# An antibody Fv against Arabidopsis VPS28-1

The target was vacuolar protein sorting-associated protein 28 homolog 1 (VPS28-1) from Arabidopsis thaliana.

Target sequence: MEVKLWNDKREREMYENFAELYAIIKATEKLEKAYIRDLISPSEYETECQKLIVHFKTLSASLKDMVPNIERFAETYKMDCSAAVYRLVTSGVPATVEHRAAASASTSSSASVVAECVQNFITSMDSLKLNMVAVDQVYPLLSDLSASLNKLSILPPDFEGKIKMKEWLLRLSKMGASDELTEQQARQLHFDLESSYNSFMAALPNAGN

Starting Fv, numbered sequentially along each chain: VH: QVQLVQSGAEVKKPGASVKVSCKASGYTFTTYGINWVRQAPGQGLEWMGWISAYEGYTDYAQKVQGRVTMTADTSTSTAYMDLRSLRSDDTAVYYCARDRGWLPYYGMDVWGQGTTVTVSS VL: DIVMTQTPLSLSVTPGQPASISCKSSQSLLHSDGKTYLYWYLQKPGQPPQLLIYEVSNRFSGVPDRFSGSGSGTDFTLKISRVEAEDVGIYYCMQSIKLPLTFGQGTKVEIK

Predicted structure:
């Protein structure tokens, strides 16, 4: 005799997502506390925190209709996870990255944003080389790249990379999450990323130091 | 058609308990929260608490904390509110109401017909 | 607990004329997510409450467009542009920025 917990695929998927949301918030709180207490190296912390942030972004997007406010989720369940909520919802980046960005703001207005853009370009191009071509794999990468390019004030508003990434994001938004780019689309995206990266590097000031 | 149907009126003596049922139909019971709200004769609305219909997590108003237990039976799509140690000022119409979301913050869009509980000596 | 204060508590309106109900909260209802957690309900005679307006200004499904909500922070207003006989009842505002959920005292609307 089998016990059924749910009646269809969507109901099961939603329960799993709620449980995972709770788990991600709790895991992030533990990780933040371990970092503050020097129980984990900064590099190990950054790697694990980024994994949690990526999973959180995907999960919160799928739950937005039923749980539009993650802070209220944590408040209602009395999770006592203020560090996690700050990290996942308010900051969106690991504490190590946040500290580097703050230091750059005090000594150089653009240096940390340039580094973020470079990292996002390279991550996107490397992911395509590894044949990560599903929409739900590609869309977050291009979204992060587009956001970082928009932060960098030395780029003109009509910079080719901004335009191209917006066009790709629009195209991907019309596809299903598990759909894959065709081989031709993947080659074109890779070319557009490389072209945009070269233009980005050419647009940077000639700083020797 | 989405509806919440409650159990019938109850007359109780002080010190007794009452358990009001709220049967849901026309929607997936486990995806929305259930609030309980009461209204004393000639008075306004007073929130008593909320339950997550799937996992049974609850939050109660302080005024009734310790005397109330809210439960949900997912196999019958029915929520229950058990109020113990009844007093005369518990005389009210008791409503169950579905929240527009999982959490109790998004407005109560479907209400039961109400259950009159009279507590008299 | 957040106190919700409605004015007036009673309103007698000639059919076809406008009506306005004020709701004031003891604390801001604006959450850090940018939303304001203020709701309006109508309880018609002998009926349970029904949702009219969610999140300050959004009409719930099936609610006529003669109902409109406005306001921010701590001050909110429900307006009925042309009161009809079916609008008779008690109107409640409610906040959900913080548990426990709390309601205003109610405003009884009658037809002259």
């Amino acid at each position: 005799m089998e016990v059924k917990l749910w009646n269809d695929k969507r109901e099961r998927e939603m329960y799993e997502n709620f449980a995972e949301l709770y788990a991600i918030i709790k895991a992030t709180e533990k990780l933040e506390k371990a970092y503050i207490r020097d129980l984990i190296s900064p590099s190990e912390y950054e790697t694990e925190c980024q994994k949690l942030i990526v999973h959180f972004k995907t999960l919160s997007a799928s739950l937005k209709d039923m749980v539009p406010n993650i802070e209220r989720f944590a408040e209602t369940y009395k999770m006592d996870c203020s560090a996690a909520v700050y990290r996942l919802v308010t900051s969106g980046v690991p504490a190590t990255v946040e500290h580097r960005a703050a230091a750059s703001a005090s000594t150089s207005s653009s240096a940390s944003v340039v580094a973020e853009c470079v990292q996002n370009f390279i991550t996107s191009m490397d992911s395509l080389k590894l044949n990560m071509v599903a929409v739900d794999q590609v869309y977050p990468l291009l979204s992060d790249l587009s956001a970082s390019l928009n932060k960098l004030s030395i780029l003109p508003p009509d910079f080719e990379g901004k335009i191209k990434m917006k066009e790709w994001l629009l195209r991907l938004s019309k596809m299903g999450a598990s759909d894959e780019l065709t081989e031709q689309q993947a080659r074109q995206l890779h070319f557009d990323l490389e072209s945009s990266y070269n233009s980005f590097m050419a647009a940077l000031p000639n700083a020797g130091n | 058609q989405v509806q919440l149907v409650q159990s019938g009126a109850e007359v109780k003596k002080p010190g007794a308990s009452v358990k009001v049922s709220c049967k849901a139909s026309g929607y997936t019971f486990t995806t929305y929260g259930i609030n309980w709200v009461r209204q004393a004769p000639g008075q306004g609305l007073e929130w008593m608490g909320w339950i997550s219909a799937y996992e049974g997590y609850t939050d109660y108003a302080q005024k009734v904390q310790g005397r109330v237990t809210m439960t949900a039976d997912t196999s019958t799509s029915t929520a229950y509110m058990d109020l113990r140690s009844l007093r005369s000022d518990d005389t009210a119409v008791y409503y169950c109401a579905r929240d527009r979301g999982w959490l109790p913050y998004y407005g109560m869009d479907v209400w039961g017909q109400g259950t009159t509980v009279t507590v008299s000596s | 607990d957040i106190v919700m204060t409605q004015t007036p508590l009673s309103l007698s309106v000639t059919p076809g004329q406008p009506a306005s109900i004020s709701c004031k909260s003891s604390q801001s209802l604006l959450h850090s997510d940018g939303k304001t957690y203020l709701y309006w309900y109508l309880q018609k005679p002998g009926q349970p409450p029904q949702l009219l307006i969610y999140e300050v200004s959004n009409r719930f499904s099936g609610v006529p467009d003669r109902f409109s909500g406005s306001g921010s922070g701590t001050d909110f207003t429900l307006k009925i542009s042309r009161v009809e006989a079916e609008d008779v009842g008690i109107y409640y505002c409610m906040q959900s920025i913080k548990l426990p959920l709390t309601f205003g005292q109610g405003t009884k609307v009658e037809i002259k």

All structures and binding outcomes here were computed, not measured.

## Light-chain loops and heavy-chain neighbours

Introduced into the starting Fv, heavy-chain S52N and Y106F produced no net change in predicted binding. The model could not place the antibody reliably with or without these CDR-H2 and CDR-H3 replacements, and they were dropped.

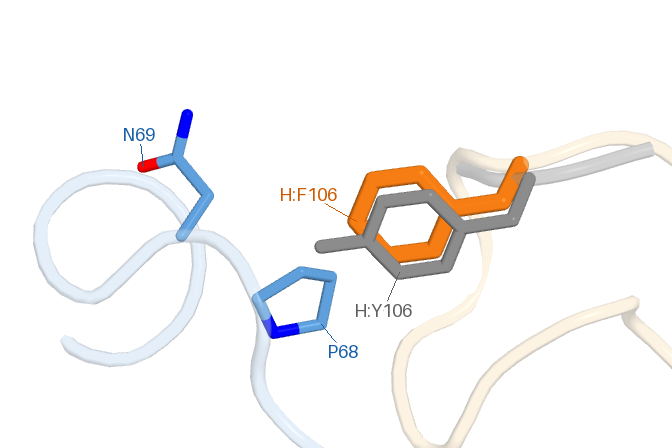
Heavy-chain Y106F is shown with target P68 and N69, with the old side chain gray, the new one orange and target residues blue. In every panel, a dashed line is a polar contact in that particular model; the text goes by what most predictions agree on, which may be fewer bonds.

With light-chain H31Y in CDR-L1 and L99Y in CDR-L3, the design was predicted to bind as poorly as the start. The two tyrosines left its position on the target unresolved, and neither was kept.

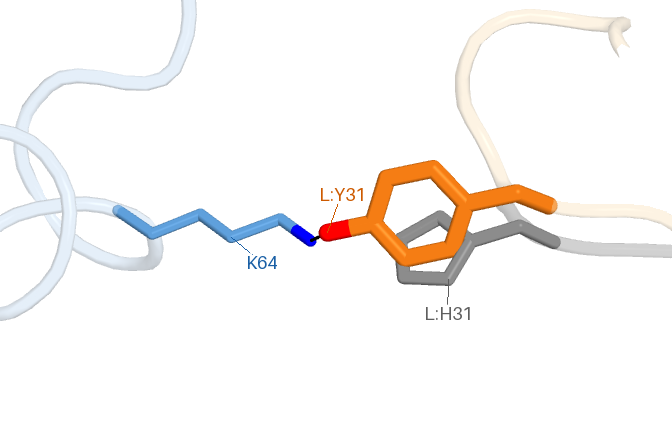
Light-chain H31Y is shown with target K64, with the old binder laid onto the new pose.

The model indicated that light-chain S32R, in CDR-L1, strengthened the interface. The pose was still uncertain, so no contact could explain the gain, but this became the best design so far.

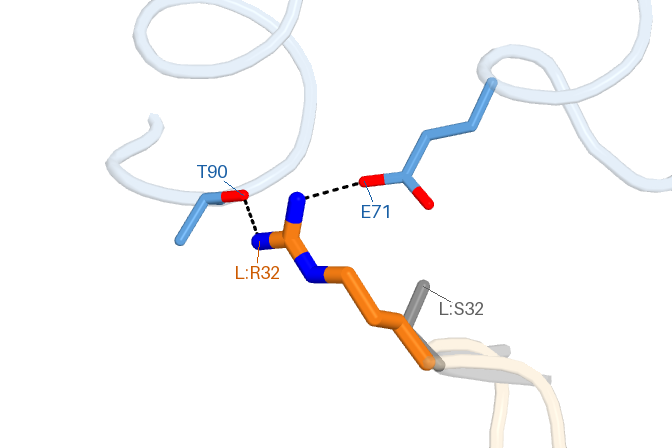
Light-chain S32R is shown with target E71 and T90.

Heavy-chain G33A in CDR-H1, combined with the light-chain reversion R32S and light-chain L101F in CDR-L3, was unfavorable for predicted binding. Giving up the arginine may have contributed, although three replacements and no dependable pose left the cause open. All were discarded.

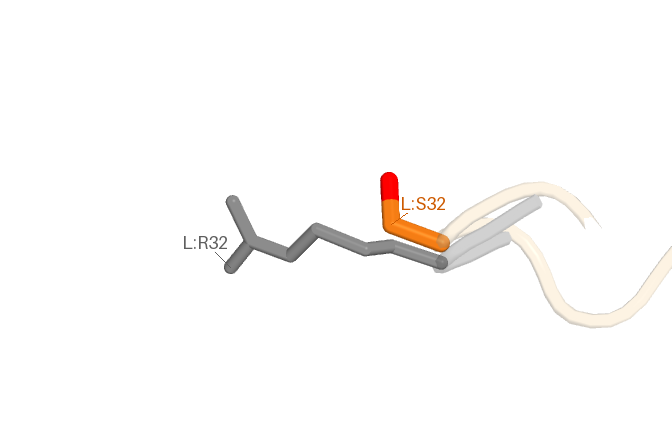
Light-chain R32S is shown with the old binder laid onto the new pose and no target residue near enough to draw.

Introduced into the best design so far, heavy-chain W102F and light-chain R32S produced a gain in predicted binding, and both were carried forward. A defined pose emerged: heavy-chain F102 in CDR-H3 lay against target F18 and M66, while light-chain S32 hydrogen-bonded to target E71. Because the reversion restored the original light chain, W102F alone accounted for the advance over the start. The smaller, wholly nonpolar ring probably fitted this hydrophobic patch better than tryptophan.

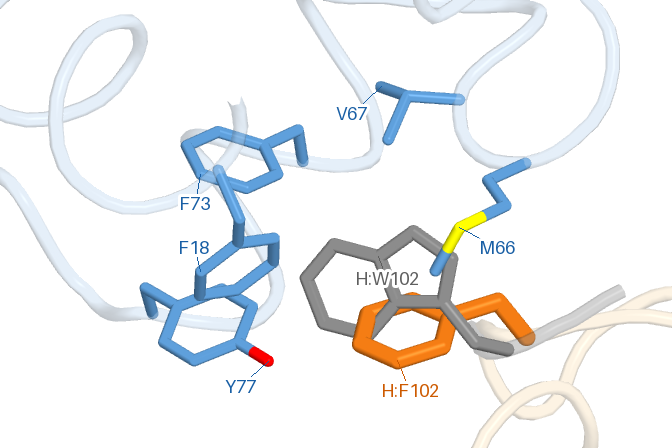
Heavy-chain W102F is shown with target F18, M66, V67, F73 and Y77.

## Heavy-chain CDR-H2 around target Y77

With heavy-chain E55N, predicted binding fell below that of the best design so far. The glutamate had rested against target F18 and Y77 and hydrogen-bonded to the latter, whereas the asparagine design had no reliable placement. The shorter polar side chain may have covered those rings less well. Glutamate stayed.

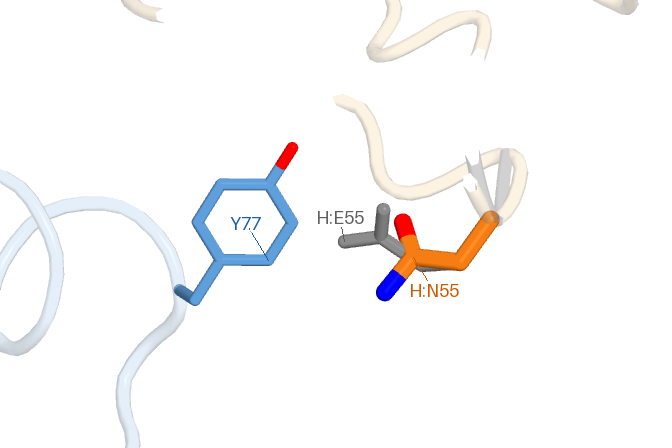
Heavy-chain E55N is shown with target Y77, with the old binder laid onto the new pose.

According to the model, heavy-chain Y57I with light-chain Y37G greatly weakened the interface. Heavy-chain Y57 had packed against target Y77, while light-chain Y37 in CDR-L1 had only grazed target R72. Without the two rings, the pose became uncertain. Lost packing or a loop loosened by glycine could each have been responsible, and both tyrosines were retained.

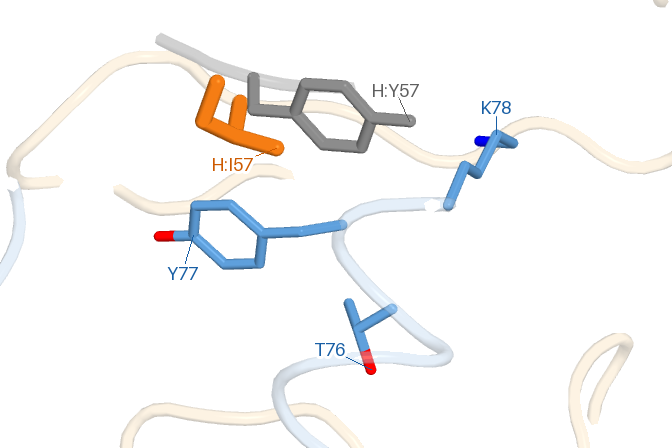
Heavy-chain Y57I is shown with target T76, Y77 and K78.

Heavy-chain T31R and Y57W were together computed to be unfavorable and were not kept. In CDR-H1, the threonine had touched target M14, but the arginine found no lasting partner. The tryptophan preserved packing with target Y77 and added a hydrogen bond to the backbone of target T76. That extra bond was evidently not enough to make the pair beneficial.

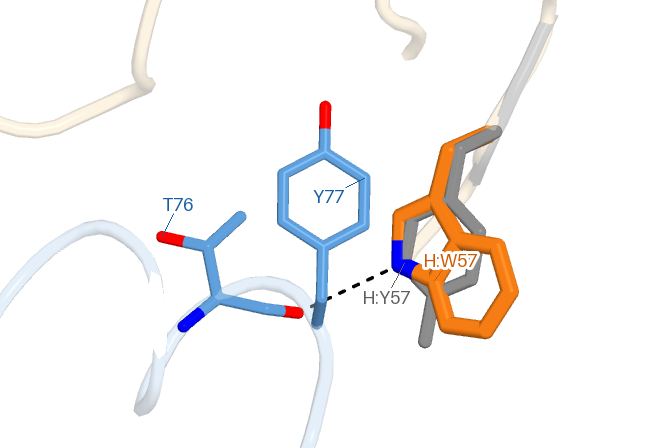
Heavy-chain Y57W is shown with target T76 and Y77, with the old binder laid onto the new pose.

Added to the best design so far, heavy-chain T31R and E55N produced a loss in predicted binding and were dropped. Heavy-chain position 31 traded target M14 for M66, and heavy-chain Y54 also lost touch with target M14. The asparagine still hydrogen-bonded to target Y77 but no longer packed against it or target F18. Together with the result for E55N alone, this suggested that the hydrogen bond could not stand in for packing.

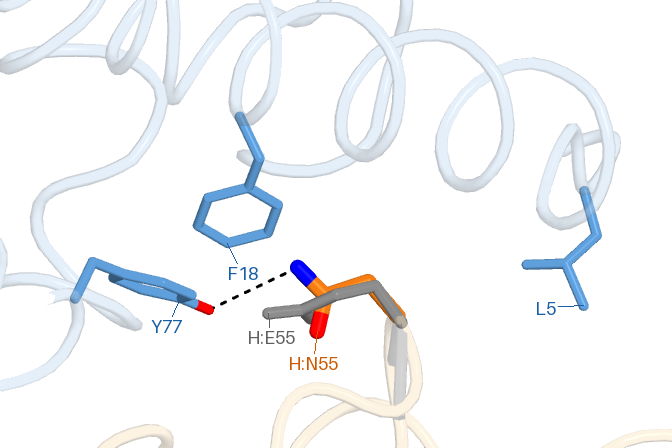
Heavy-chain E55N is shown with target L5, F18 and Y77.

## Heavy-chain CDR-H1 and CDR-H2 along the target's N-terminal helix

With heavy-chain T30R and Y54L, the design ranked above the best so far in predicted binding and took its place. The threonine had only brushed target E11 and M14; the longer, positively charged arginine lay against both and formed a salt bridge with E11. The tyrosine had contacted target M14 and Y15 and hydrogen-bonded to the Y15 backbone, while leucine gave up that bond and settled against target Y15 and F18. Charge pairing, a closer hydrophobic fit or both may have helped.

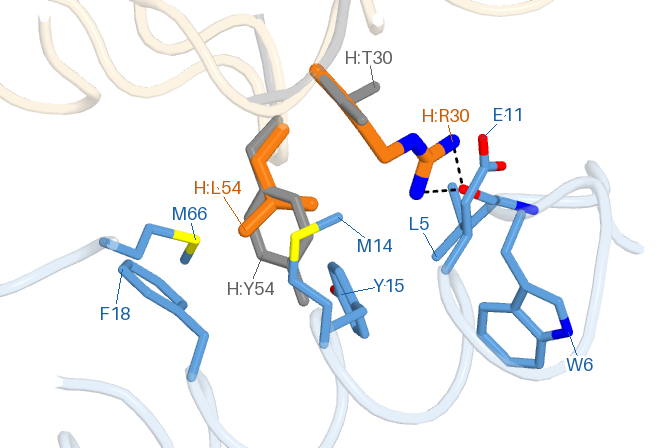
Heavy-chain Y54L and T30R are shown with target residues including E11, M14, Y15 and F18.

The model indicated that heavy-chain T31R alone left the interface about as strong as before. Contact with target M14 gave way to packing against target M66 and a hydrogen bond to the backbone of target D65. The exchange appeared to be even, and the best design so far kept its threonine.

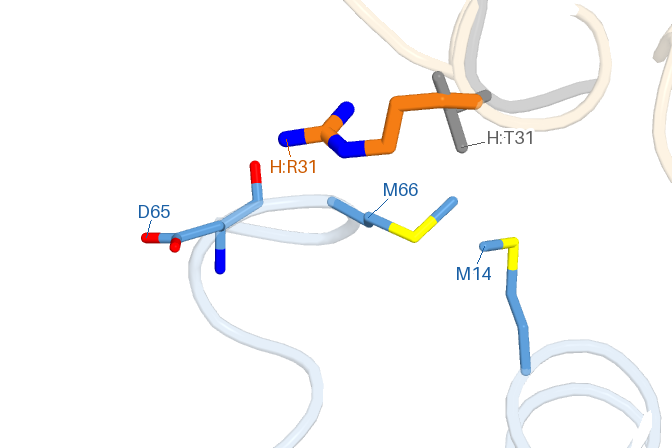
Heavy-chain T31R is shown with target M14, D65 and M66.

Heavy-chain E55V had essentially no effect on predicted binding and was not adopted. Valine lost the glutamate's packing and hydrogen bond with target Y77, but kept target F18 and reached Y15. Elsewhere, heavy-chain F102 shifted from target M66 to M14, heavy-chain R30 left target M14, and heavy-chain T28 and L103 picked up target E11 and Y77, respectively. Since valine was tolerated and asparagine, in an earlier background, was not, covering target F18 probably mattered more here than charge.

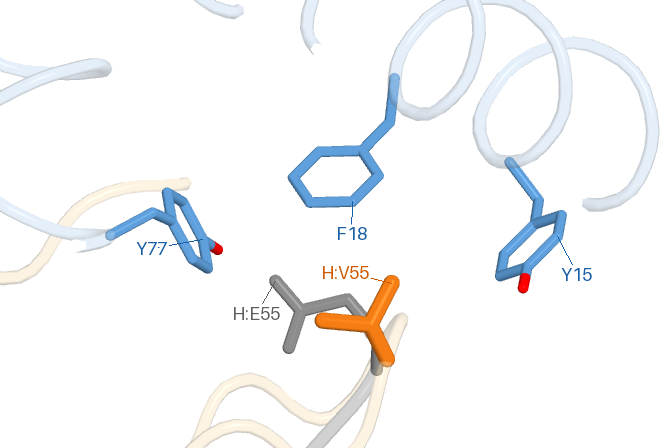
Heavy-chain E55V is shown with target Y15, F18 and Y77.

Introduced together, heavy-chain R30K, T31R and G101K produced a large loss in predicted binding and were discarded. No trustworthy pose remained, where heavy-chain R30 had previously paired with target E11 and heavy-chain T31 had touched target M14. Heavy-chain G101 had made no steady contact, but a bulky, charged lysine might have distorted CDR-H3 beside heavy-chain F102. T31R alone had been neutral, which cast suspicion on the lysines without separating them.

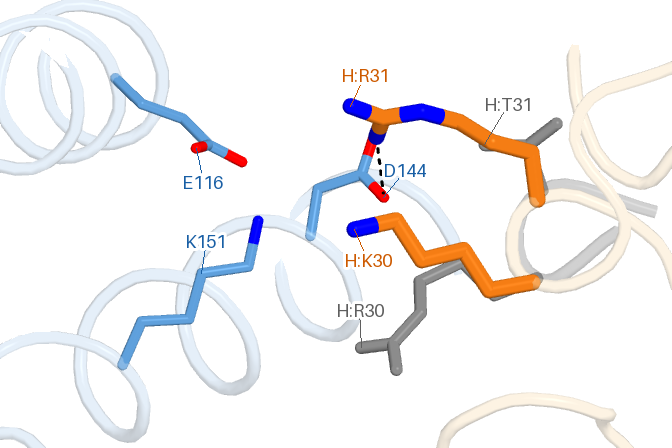
Heavy-chain R30K and T31R are shown with target E116, D144 and K151, with the old binder laid onto the new pose.

With heavy-chain T31R and G56K, predicted binding rose slightly above that of the best design so far, and both were kept. The arginine again exchanged target M14 for M66. The lysine lightly touched target L5 and E11, where glycine had lacked a stable contact, and heavy-chain framework residue T74 gained a hydrogen bond to target N7. As T31R alone had been neutral, the small gain plausibly came from the lysine or the combination.

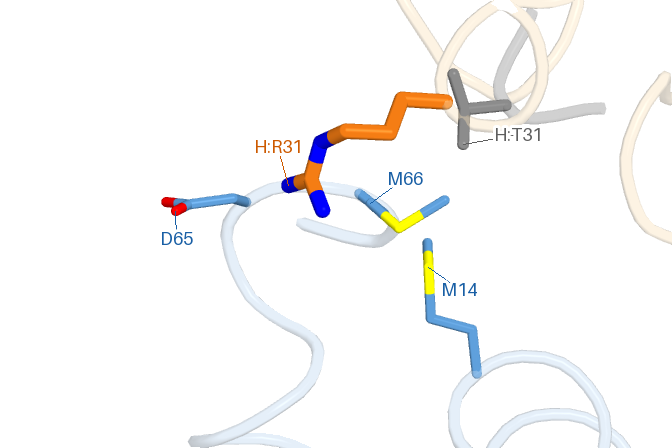
Heavy-chain T31R is shown beside target M14, D65 and M66.

In the model, heavy-chain T28P, R30K and K56G slightly weakened the interface, so none was retained. Heavy-chain position 28 had no steady partner either way. Heavy-chain R30 had lain against target E11 and M14, near the like charge of target R10; the lysine packed only against E11 and formed a salt bridge with it. The restored glycine gave up the light contacts with target L5 and E11.

Meanwhile, heavy-chain R31 left target M66 and approached R10, heavy-chain L54 lost target M14, and heavy-chain T74 lost its bond to target N7. These shifts may have outweighed the salt bridge and a new hydrogen bond from light-chain H31 to target R72.

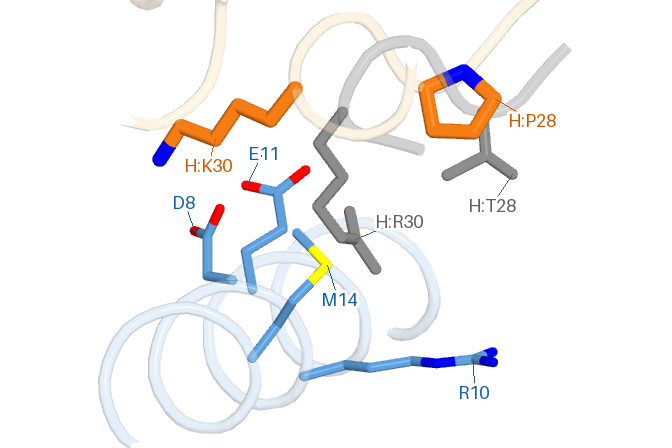
Heavy-chain R30K and T28P are shown with target D8, R10, E11 and M14.

## The whole interface

The best design overall carried heavy-chain T30R, T31R, Y54L, G56K and W102F, with the original light chain. It was predicted to bind far better than the start, with moderate confidence in the modelled interface.

Final Fv: VH: QVQLVQSGAEVKKPGASVKVSCKASGYTFRRYGINWVRQAPGQGLEWMGWISALEKYTDYAQKVQGRVTMTADTSTSTAYMDLRSLRSDDTAVYYCARDRGFLPYYGMDVWGQGTTVTVSS VL: DIVMTQTPLSLSVTPGQPASISCKSSQSLLHSDGKTYLYWYLQKPGQPPQLLIYEVSNRFSGVPDRFSGSGSGTDFTLKISRVEAEDVGIYYCMQSIKLPLTFGQGTKVEIK

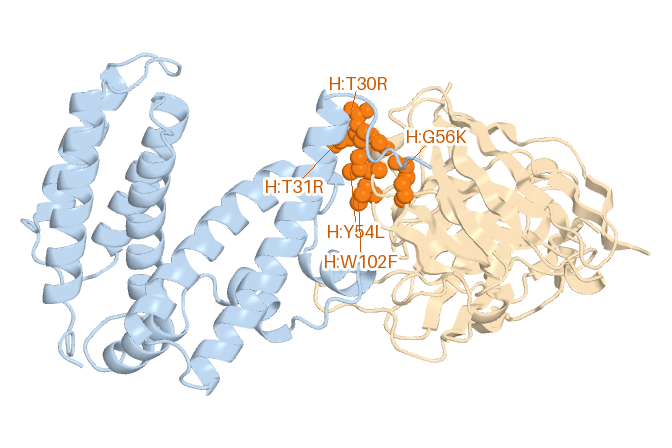
The final complex is shown with the target pale blue, the binder pale orange and side chains that differ from the start as orange spheres.

The predictions favored nonpolar packing over target M14, Y15, F18, M66 and Y77. Phenylalanine at heavy-chain 102 had the clearest support, and heavy-chain 55 accepted glutamate or valine, both of which covered target F18. Leucine at heavy-chain 54 and arginine at heavy-chain 30 helped as a pair, although the arginine's salt bridge was absent from the final model. Arginine at heavy-chain 31 with lysine at 56 added a little.

Unchanged residues carried the rest, though none was shown individually to be essential. Heavy-chain W50, Y57, L103 and Y105 covered the target helix from R72 to Y77, and heavy-chain D59 paired with target K78. Polar light-chain H31, S32 and D33 hydrogen-bonded to target E75, E71 and N69, respectively.

The predictions disfavored asparagine at heavy-chain 55 and, most strongly, two combinations: heavy-chain Y57I with light-chain Y37G, and lysines at heavy-chain 30 and 101 alongside T31R. Overall, they favored preserving hydrophobic coverage over adding isolated polar bonds.